User: The target is a Rap1a immunity protein domain-containing protein from Gammaproteobacteria.

Target sequence: MHKILFLLTIILLSQPVAIRAQESPQVLGYGVKGCDHYNHSYNGWQEGQGDHIAEYIHYRDWLTGLVTGLSLATGTDVLKGVDVKGAMRRIQLYCDEHPTDDFFTASMDLIRLLSNLK

Starting minibinder: MTAEEELARNRRVFRRIDRRLMRLERKVRDPRDVRIVLQAIGALADYFEKISAYVEANADDPDDGVVQDMLDDMIDYFDDVFASPDLRRIARL

A model of the two together, with the target as the first chain:
């Protein structure tokens, strides 16, 4: 009886935990939206167009969340003292040059560039 | 002046300063210089949104003197930014 219970316990403990790891993390939310869509919202924000202002703020909030998460995970300010509004302008310039990229890729290009600063 | 006219004035001042900053942003390669220029761009966006928010909160009758004072503050701040040693150095790149 004890040997059977012990063997069952070992078998249960030795089951491969499905490495919860999805094989790669997925980008969610506004980060998957295209650079052309982002630039449309950015330009409308500059022009004071109400629907575009709301959409631009969604991108800005998403970027704020990304920066917060990455900074907490790495123990460093990943924007290196650049605020999110300055970052949004640089991302707009990246998106002019790369209209088929997404907002996440554009955000990470800036973060990677700034990663060289103390 | 109407709210719409005040918002248009804010956009004109914003675009003038933004064009100067974009000329510098296109030149910078060093991440330290990129940071300096992007910090200035962030400050410009803050002024732009602050002035727009005042006009929108007072849309029936925005005070022309208040808007002019806020625009003068923005212009004066950026005159100092463009005169700073860092921005003068970047302008020469």
């Amino acid at each position: 009886m004890h040997k059977i219970l012990f063997l069952l316990t070992i078998i249960l403990l030795s089951q491969p935990v499905a490495i919860r790891a999805q094989e790669s993390p997925q980008v969610l939310g506004y980060g998957v939206k295209g650079c052309d869509h982002y630039n449309h919202s950015y330009n409308g924000w500059q022009e004071g167009q109400g629907d575009h202002i709301a959409e631009y703020i969604h991108y800005r909030d998403w970027l704020t969340g990304l920066v917060t998460g990455l900074s907490l995970a790495t123990g460093t300010d990943v924007l290196k003292g650049v605020d999110v509004k300055g970052a949004m302008r640089r991302i707009q310039l990246y998106c002019d040059e790369h209209p088929t990229d997404d907002f996440f890729t554009a955000s990470m290009d800036l973060i990677r560039l700034l990663s060289n600063l103390k | 002046m109407t709210a719409e006219e005040e918002l248009a004035r804010n956009r004109r001042v914003f675009r003038r300063i933004d064009r100067r900053l974009m000329r510098l942003e296109r030149k910078v390669r060093d991440p330290r210089d990129v940071r300096i220029v992007l910090q200035a761009i962030g400050a410009l966006a803050d002024y732009f949104e602050k002035i727009s928010a005042y006009v929108e909160a007072n849309a029936d009758d925005p005070d022309d003197g208040v808007v002019q004072d806020m625009l003068d503050d923005m212009i004066d701040y950026f005159d100092d930014v463009f005169a700073s040693p860092d921005l003068r150095r970047i302008a020469r790149l």

How does this design sit on the target?

Model: All structures and outcomes here are computed predictions, and real binding may differ. The binder uses two helices. On the first, Arg15, Asp18 and Glu25 form salt bridges with target Glu47, Arg89 and Arg90, respectively. The second lays Pro31, Val34 and Leu38 against a hydrophobic patch of target Val82, Leu110, Leu113 and Leu117. Farther along, binder Phe48 and Glu49 meet target Trp45.

User: What happens with V34T and F48E?

Model: Computed binding goes down sharply, and no reliable pose emerges. Binder Val34 normally touches target Leu113, while Phe48 rests against target Trp45 and Gln46. Both mutations make a nonpolar contact more polar, so either could be responsible.

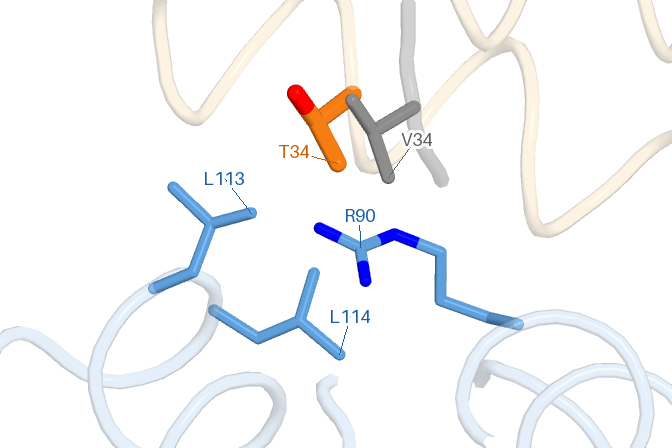
V34T beside target Arg90, Leu113 and Leu114, with the old side chain gray, the new one orange and target residues blue. The close-ups each come from a single predicted structure, whose polar contacts are dashed; the text goes by what most predictions agree on, which may be fewer bonds.

User: And F48Y?

Model: This is a better predicted binder and becomes the current lead. Tyrosine keeps a ring against target Trp45 and adds a hydrogen bond to the backbone of target Gln46, which probably explains the gain.

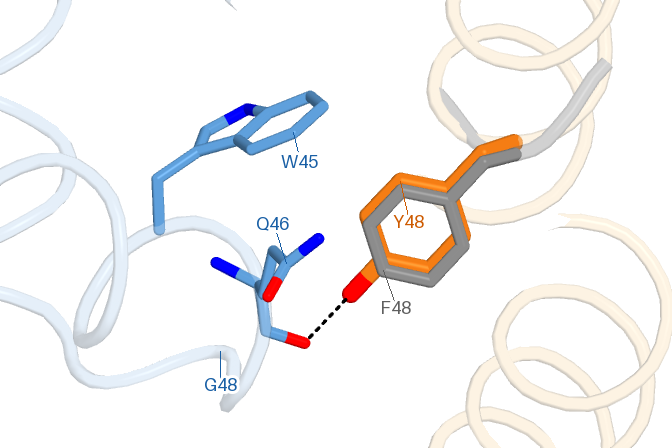
F48Y with target Trp45, Gln46 and Gly48.

User: What about R15M with R35W?

Model: Computed binding goes down. Binder Met15 touches target Gln46 but gives up the salt bridge to Glu47. Binder Trp35 leaves target Val82 for Leu114, keeps Leu117 and hydrogen-bonds to the Lys80 backbone. Losing either positive charge may matter.

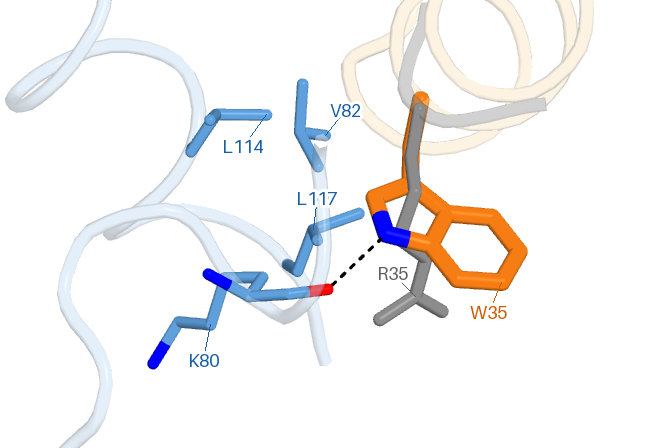
R35W among target Lys80, Val82, Leu114 and Leu117.

User: How do R35L and L38V fare?

Model: They make a far poorer predicted binder that cannot be placed with confidence. In the current lead, Arg35 lies against target Lys80, Val82 and Leu117, and Leu38 against target Val82, Arg90 and Leu110. Shortening both may leave this patch underfilled.

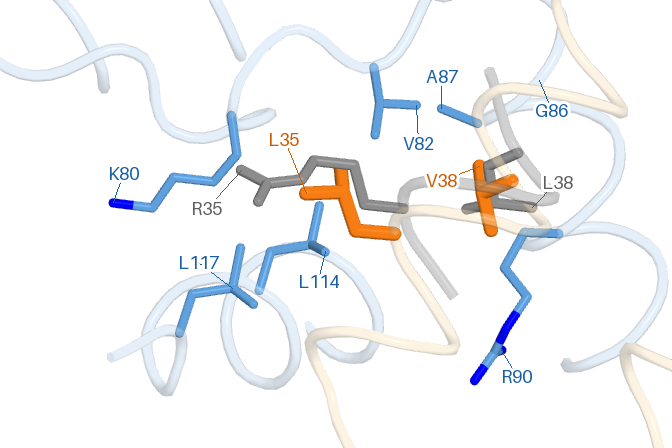
R35L and L38V near target Lys80, Val82, Arg90 and Leu117.

User: What do D18I and I41L do?

Model: Computed binding falls steeply, leaving the pose uncertain. Isoleucine cannot replace binder Asp18's salt bridge to target Arg89, and leucine reshapes the side chain facing target Gly86 and Arg89. The lost charge is a plausible cause, though this step does not isolate it.

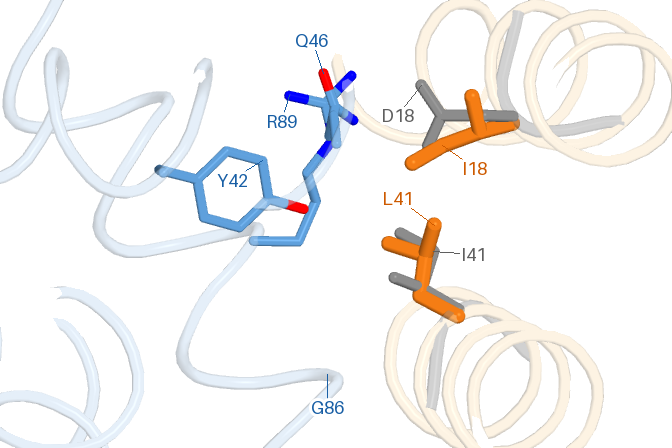
D18I and I41L laid onto the earlier design's pose, near target Tyr42, Gln46, Gly86 and Arg89.

User: And M22I with I41Q?

Model: Computed binding goes up, and both mutations join F48Y in the current lead. Binder Ile22 and Gln41 still touch target Arg89, while dropping contacts with target Leu93 and Gly86, respectively. Binder Glu25 gains packing against target Arg90. Polar glutamine may suit its charged neighbor, but the contacts offer no clear explanation.

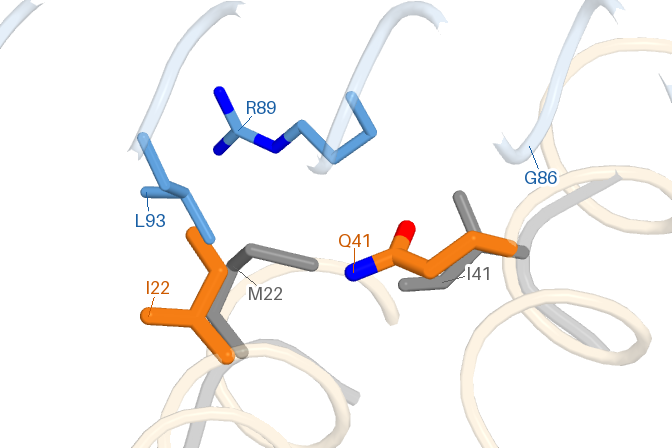
M22I and I41Q with target Gly86, Arg89 and Leu93.

User: What comes of A45E and E49L?

Model: The result is a much poorer predicted binder. Binder Glu45 keeps alanine's contacts and adds a hydrogen bond to target Tyr42. However, Leu49 only grazes the target, losing glutamate's hydrogen bond to target Trp45 and salt bridges to Arg60 and Lys85. That loss likely outweighs the new bond.

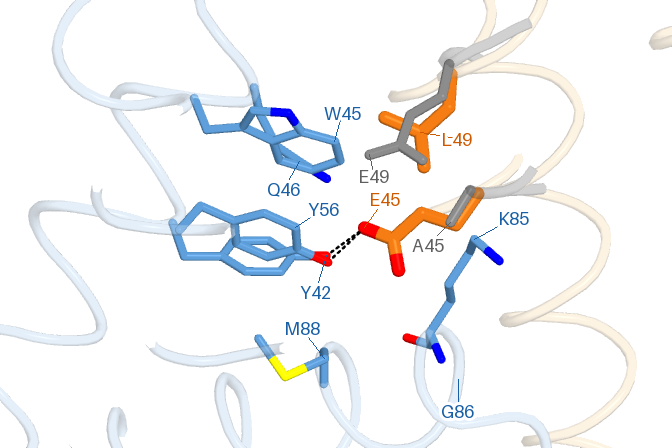
A45E and E49L near target Tyr42, Trp45, Tyr56 and Lys85.

User: What about R35L alone?

Model: Computed binding goes down. Leucine still touches target Lys80, Val82 and Leu117, but lacks arginine's hydrogen bond to the Lys80 backbone. Packing alone seems to fall short here.

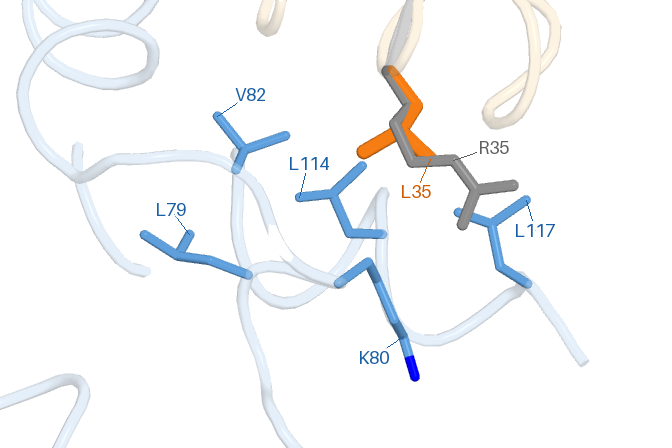
R35L beside target Lys80, Val82 and Leu117.

User: And R35K?

Model: Computed binding is about level, so the current lead keeps arginine. Lysine preserves the bond to target Lys80's backbone and the packing against Val82 and Leu117. This suggests that either long side chain with a positive, hydrogen-donating tip will serve.

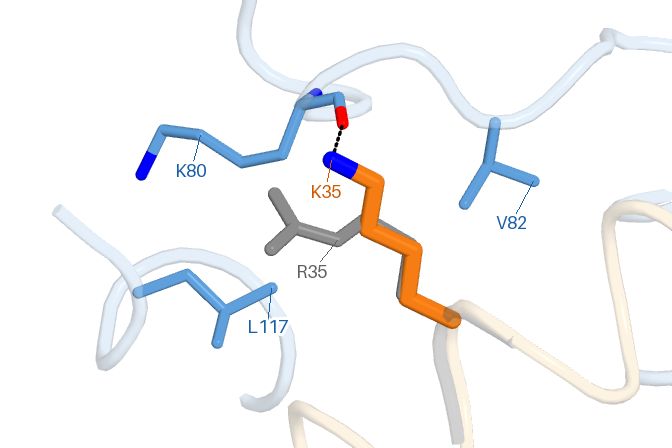
R35K beside target Lys80, Val82 and Leu117.

User: How does Q41W with A45N compare?

Model: It is a poorer predicted binder. Binder Trp41 keeps target Arg89 and reaches Leu93, while binder Asn45 touches target Trp45 and Lys85 as alanine does. Nearby, binder Tyr48 loses its packing against target Gln46, so the added bulk may disturb a neighbor.

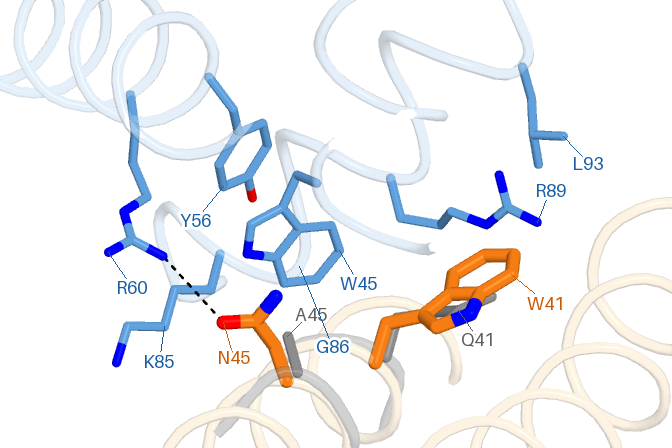
Q41W and A45N with target Trp45, Lys85, Arg89 and Leu93.

User: What happens with D46P and E49P?

Model: Computed binding drops a long way, with no dependable pose. The mutations remove binder Asp46's salt bridge to target Lys85 and binder Glu49's bonds to target Trp45, Arg60 and Lys85. Proline also lacks the backbone hydrogen a helix needs, so the second helix may distort.

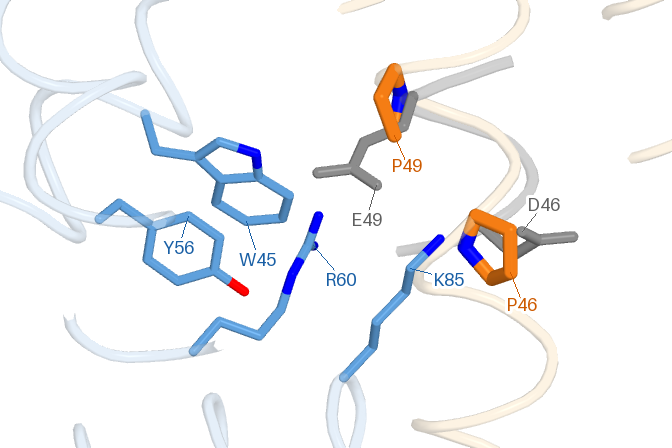
D46P and E49P laid onto the earlier design's pose, near target Trp45, Arg60 and Lys85.

User: And A45M with E49Y?

Model: This is a far poorer predicted binder, and its placement is unresolved. Tyrosine cannot reproduce binder Glu49's salt bridges, and methionine may crowd the spot where alanine meets target Trp45 and Lys85.

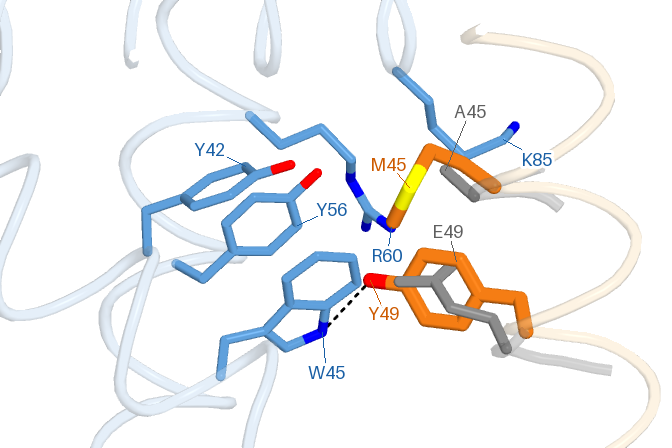
A45M and E49Y near target Trp45, Tyr56, Arg60 and Lys85.

User: What if Q41W comes with R32V?

Model: Computed binding hardly moves, and neither mutation is kept. Binder Val32 touches target Leu117 as arginine does, and binder Trp41 again adds target Leu93 to its Arg89 contact. Tryptophan appears tolerated, which casts suspicion on A45N in the earlier pairing.

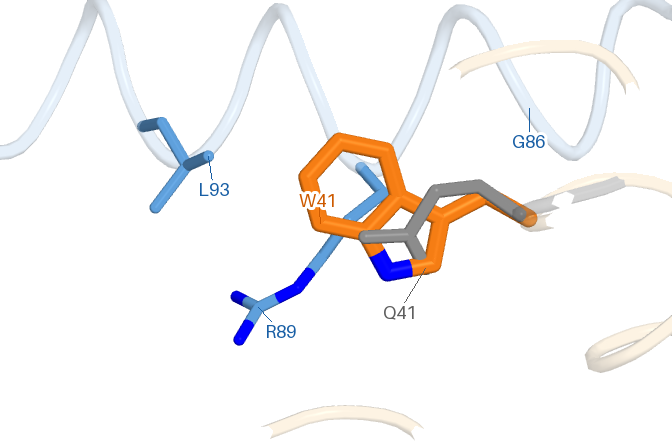
Q41W with target Gly86, Arg89 and Leu93.

User: How about P31K and R35M?

Model: Computed binding goes down markedly. Binder Lys31 keeps proline's contact with target Leu117 but brings a positive charge close to target Lys80. Binder Met35 loses both the bond to that lysine's backbone and the contact with target Leu117. Repulsion and lost anchoring may both contribute.

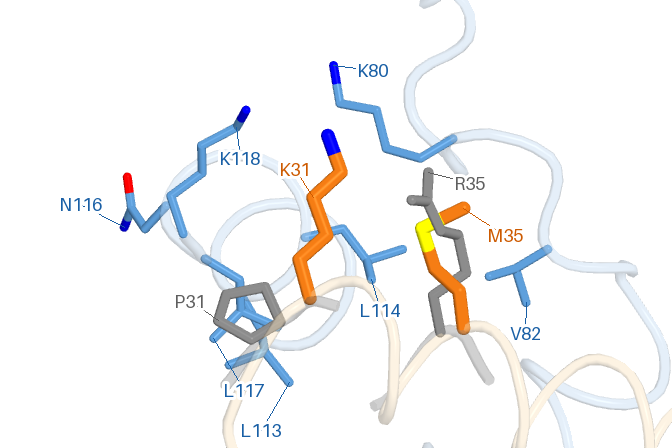
P31K and R35M among target Lys80, Val82, Leu113 and Leu117.

User: What do R11G and Q39S do?

Model: They give a poorer predicted binder. Neither new residue holds a stable contact with the target. Binder Arg11 lies against target Glu47 and bonds to its backbone, whereas binder Gln39 only brushes target Gly81. Arginine therefore seems the greater loss, and glycine may also loosen the helix.

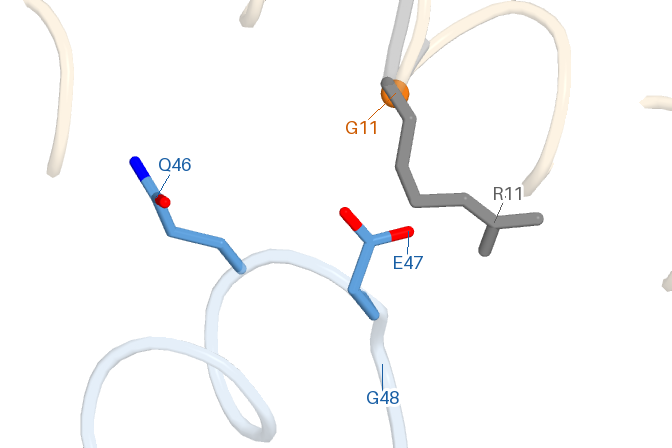
R11G near target Gln46, Glu47 and Gly48.

User: And Y48N with E49A?

Model: Computed binding falls heavily, and the binder shifts position. Binder Asn48 hydrogen-bonds to target Gln46 but has no ring to lay against Trp45. Binder Ala49 still touches that tryptophan, yet loses glutamate's hydrogen bond and salt bridges. Together these losses probably unseat this end of the interface.

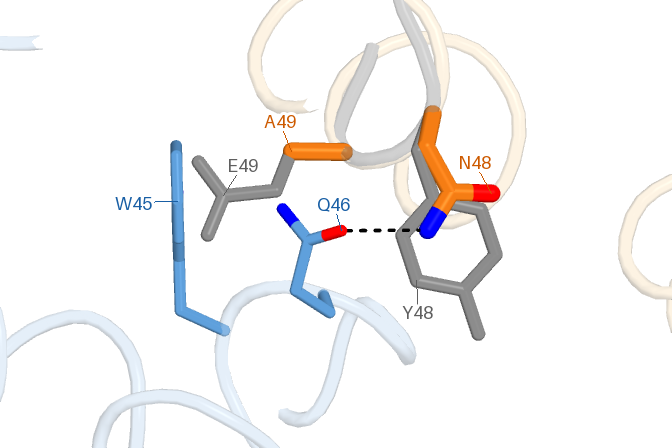
Y48N and E49A near target Trp45 and Gln46, with the old binder laid onto the new pose.

User: What does L38Y do?

Model: It makes a much poorer predicted binder. Tyrosine leaves leucine's contacts with target Val82 and Leu110 and lies along Gly86, Arg89, Arg90 and Leu93. Binder Arg35 also loses its bond to target Lys80. The ring is apparently too large for the space leucine fills.

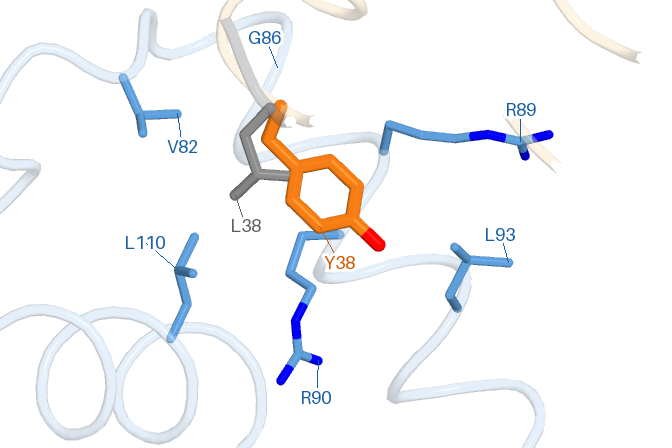
L38Y among target Val82, Arg89, Arg90, Leu93 and Leu110.

User: How about F14Y and E25L?

Model: Computed binding goes up, and both mutations enter the current lead. Binder Tyr14 gives up contact with target Trp45 but adds a hydrogen bond to Gln46. Binder Leu25 loses the salt bridge to target Arg90 while staying against Arg90 and Leu93, and binder Arg26 now touches that leucine too. The gain could come from the new bond, more hydrophobic packing, or both.

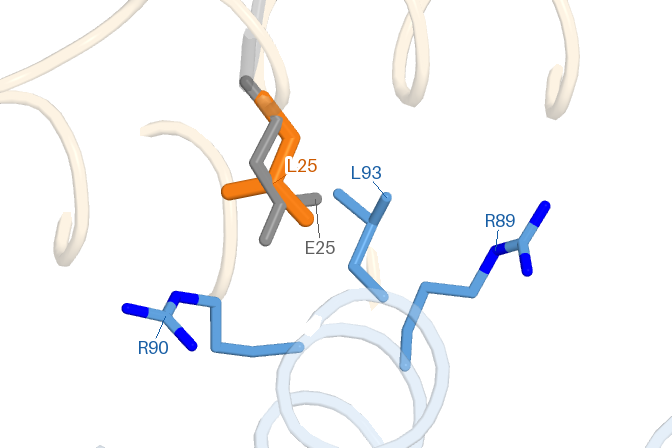
E25L with target Arg89, Arg90 and Leu93.

User: And A45D?

Model: Computed binding is essentially unchanged, so alanine stays. Aspartate remains against target Trp45, leaves Lys85 and gains a hydrogen bond to Tyr42. Meanwhile, binder Glu49 loses its hydrogen bond to target Trp45, so the changes may cancel.

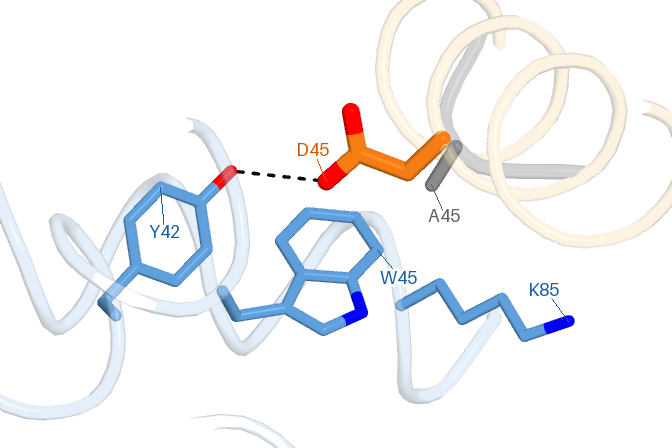
A45D with target Tyr42, Trp45 and Lys85.

User: Which design comes out best overall?

Model: The one carrying F14Y, M22I, E25L, I41Q and F48Y. It is a far better predicted binder than the start, with a confidently modelled interface.

Its sequence: MTAEEELARNRRVYRRIDRRLIRLLRKVRDPRDVRIVLQAQGALADYYEKISAYVEANADDPDDGVVQDMLDDMIDYFDDVFASPDLRRIARL

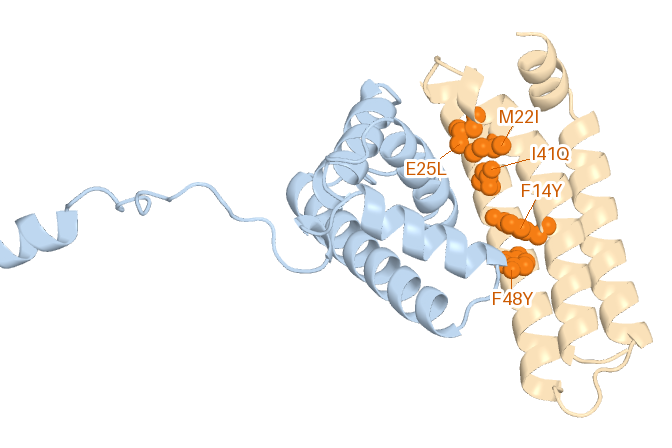
The final complex, with the target pale blue, the binder pale orange and side chains that differ from the start as orange spheres.

User: What does this target want from a binder?

Model: Around target Trp45, the predictions favor tyrosine at binder position 48, for packing plus a backbone hydrogen bond, and glutamate at 49 to pair with target Arg60 and Lys85. Every variant replacing that glutamate fares much worse, though each carries a second mutation. Binder position 45 accepts alanine or aspartate.

At the hydrophobic patch, they favor leucine at binder position 38 and arginine or lysine at 35 to reach target Lys80's backbone. Binder Tyr14 with Leu25, and Ile22 with Gln41, are supported only as pairs. The case for keeping binder Arg11, Arg15, Asp18 and Val34 also rests on double mutations.

The predictions argue against tyrosine at binder position 38 and a nonpolar side chain at 35. Less directly, they discourage a positive charge at 31 beside target Lys80, prolines at 46 and 49, and losing the aromatic ring at 48.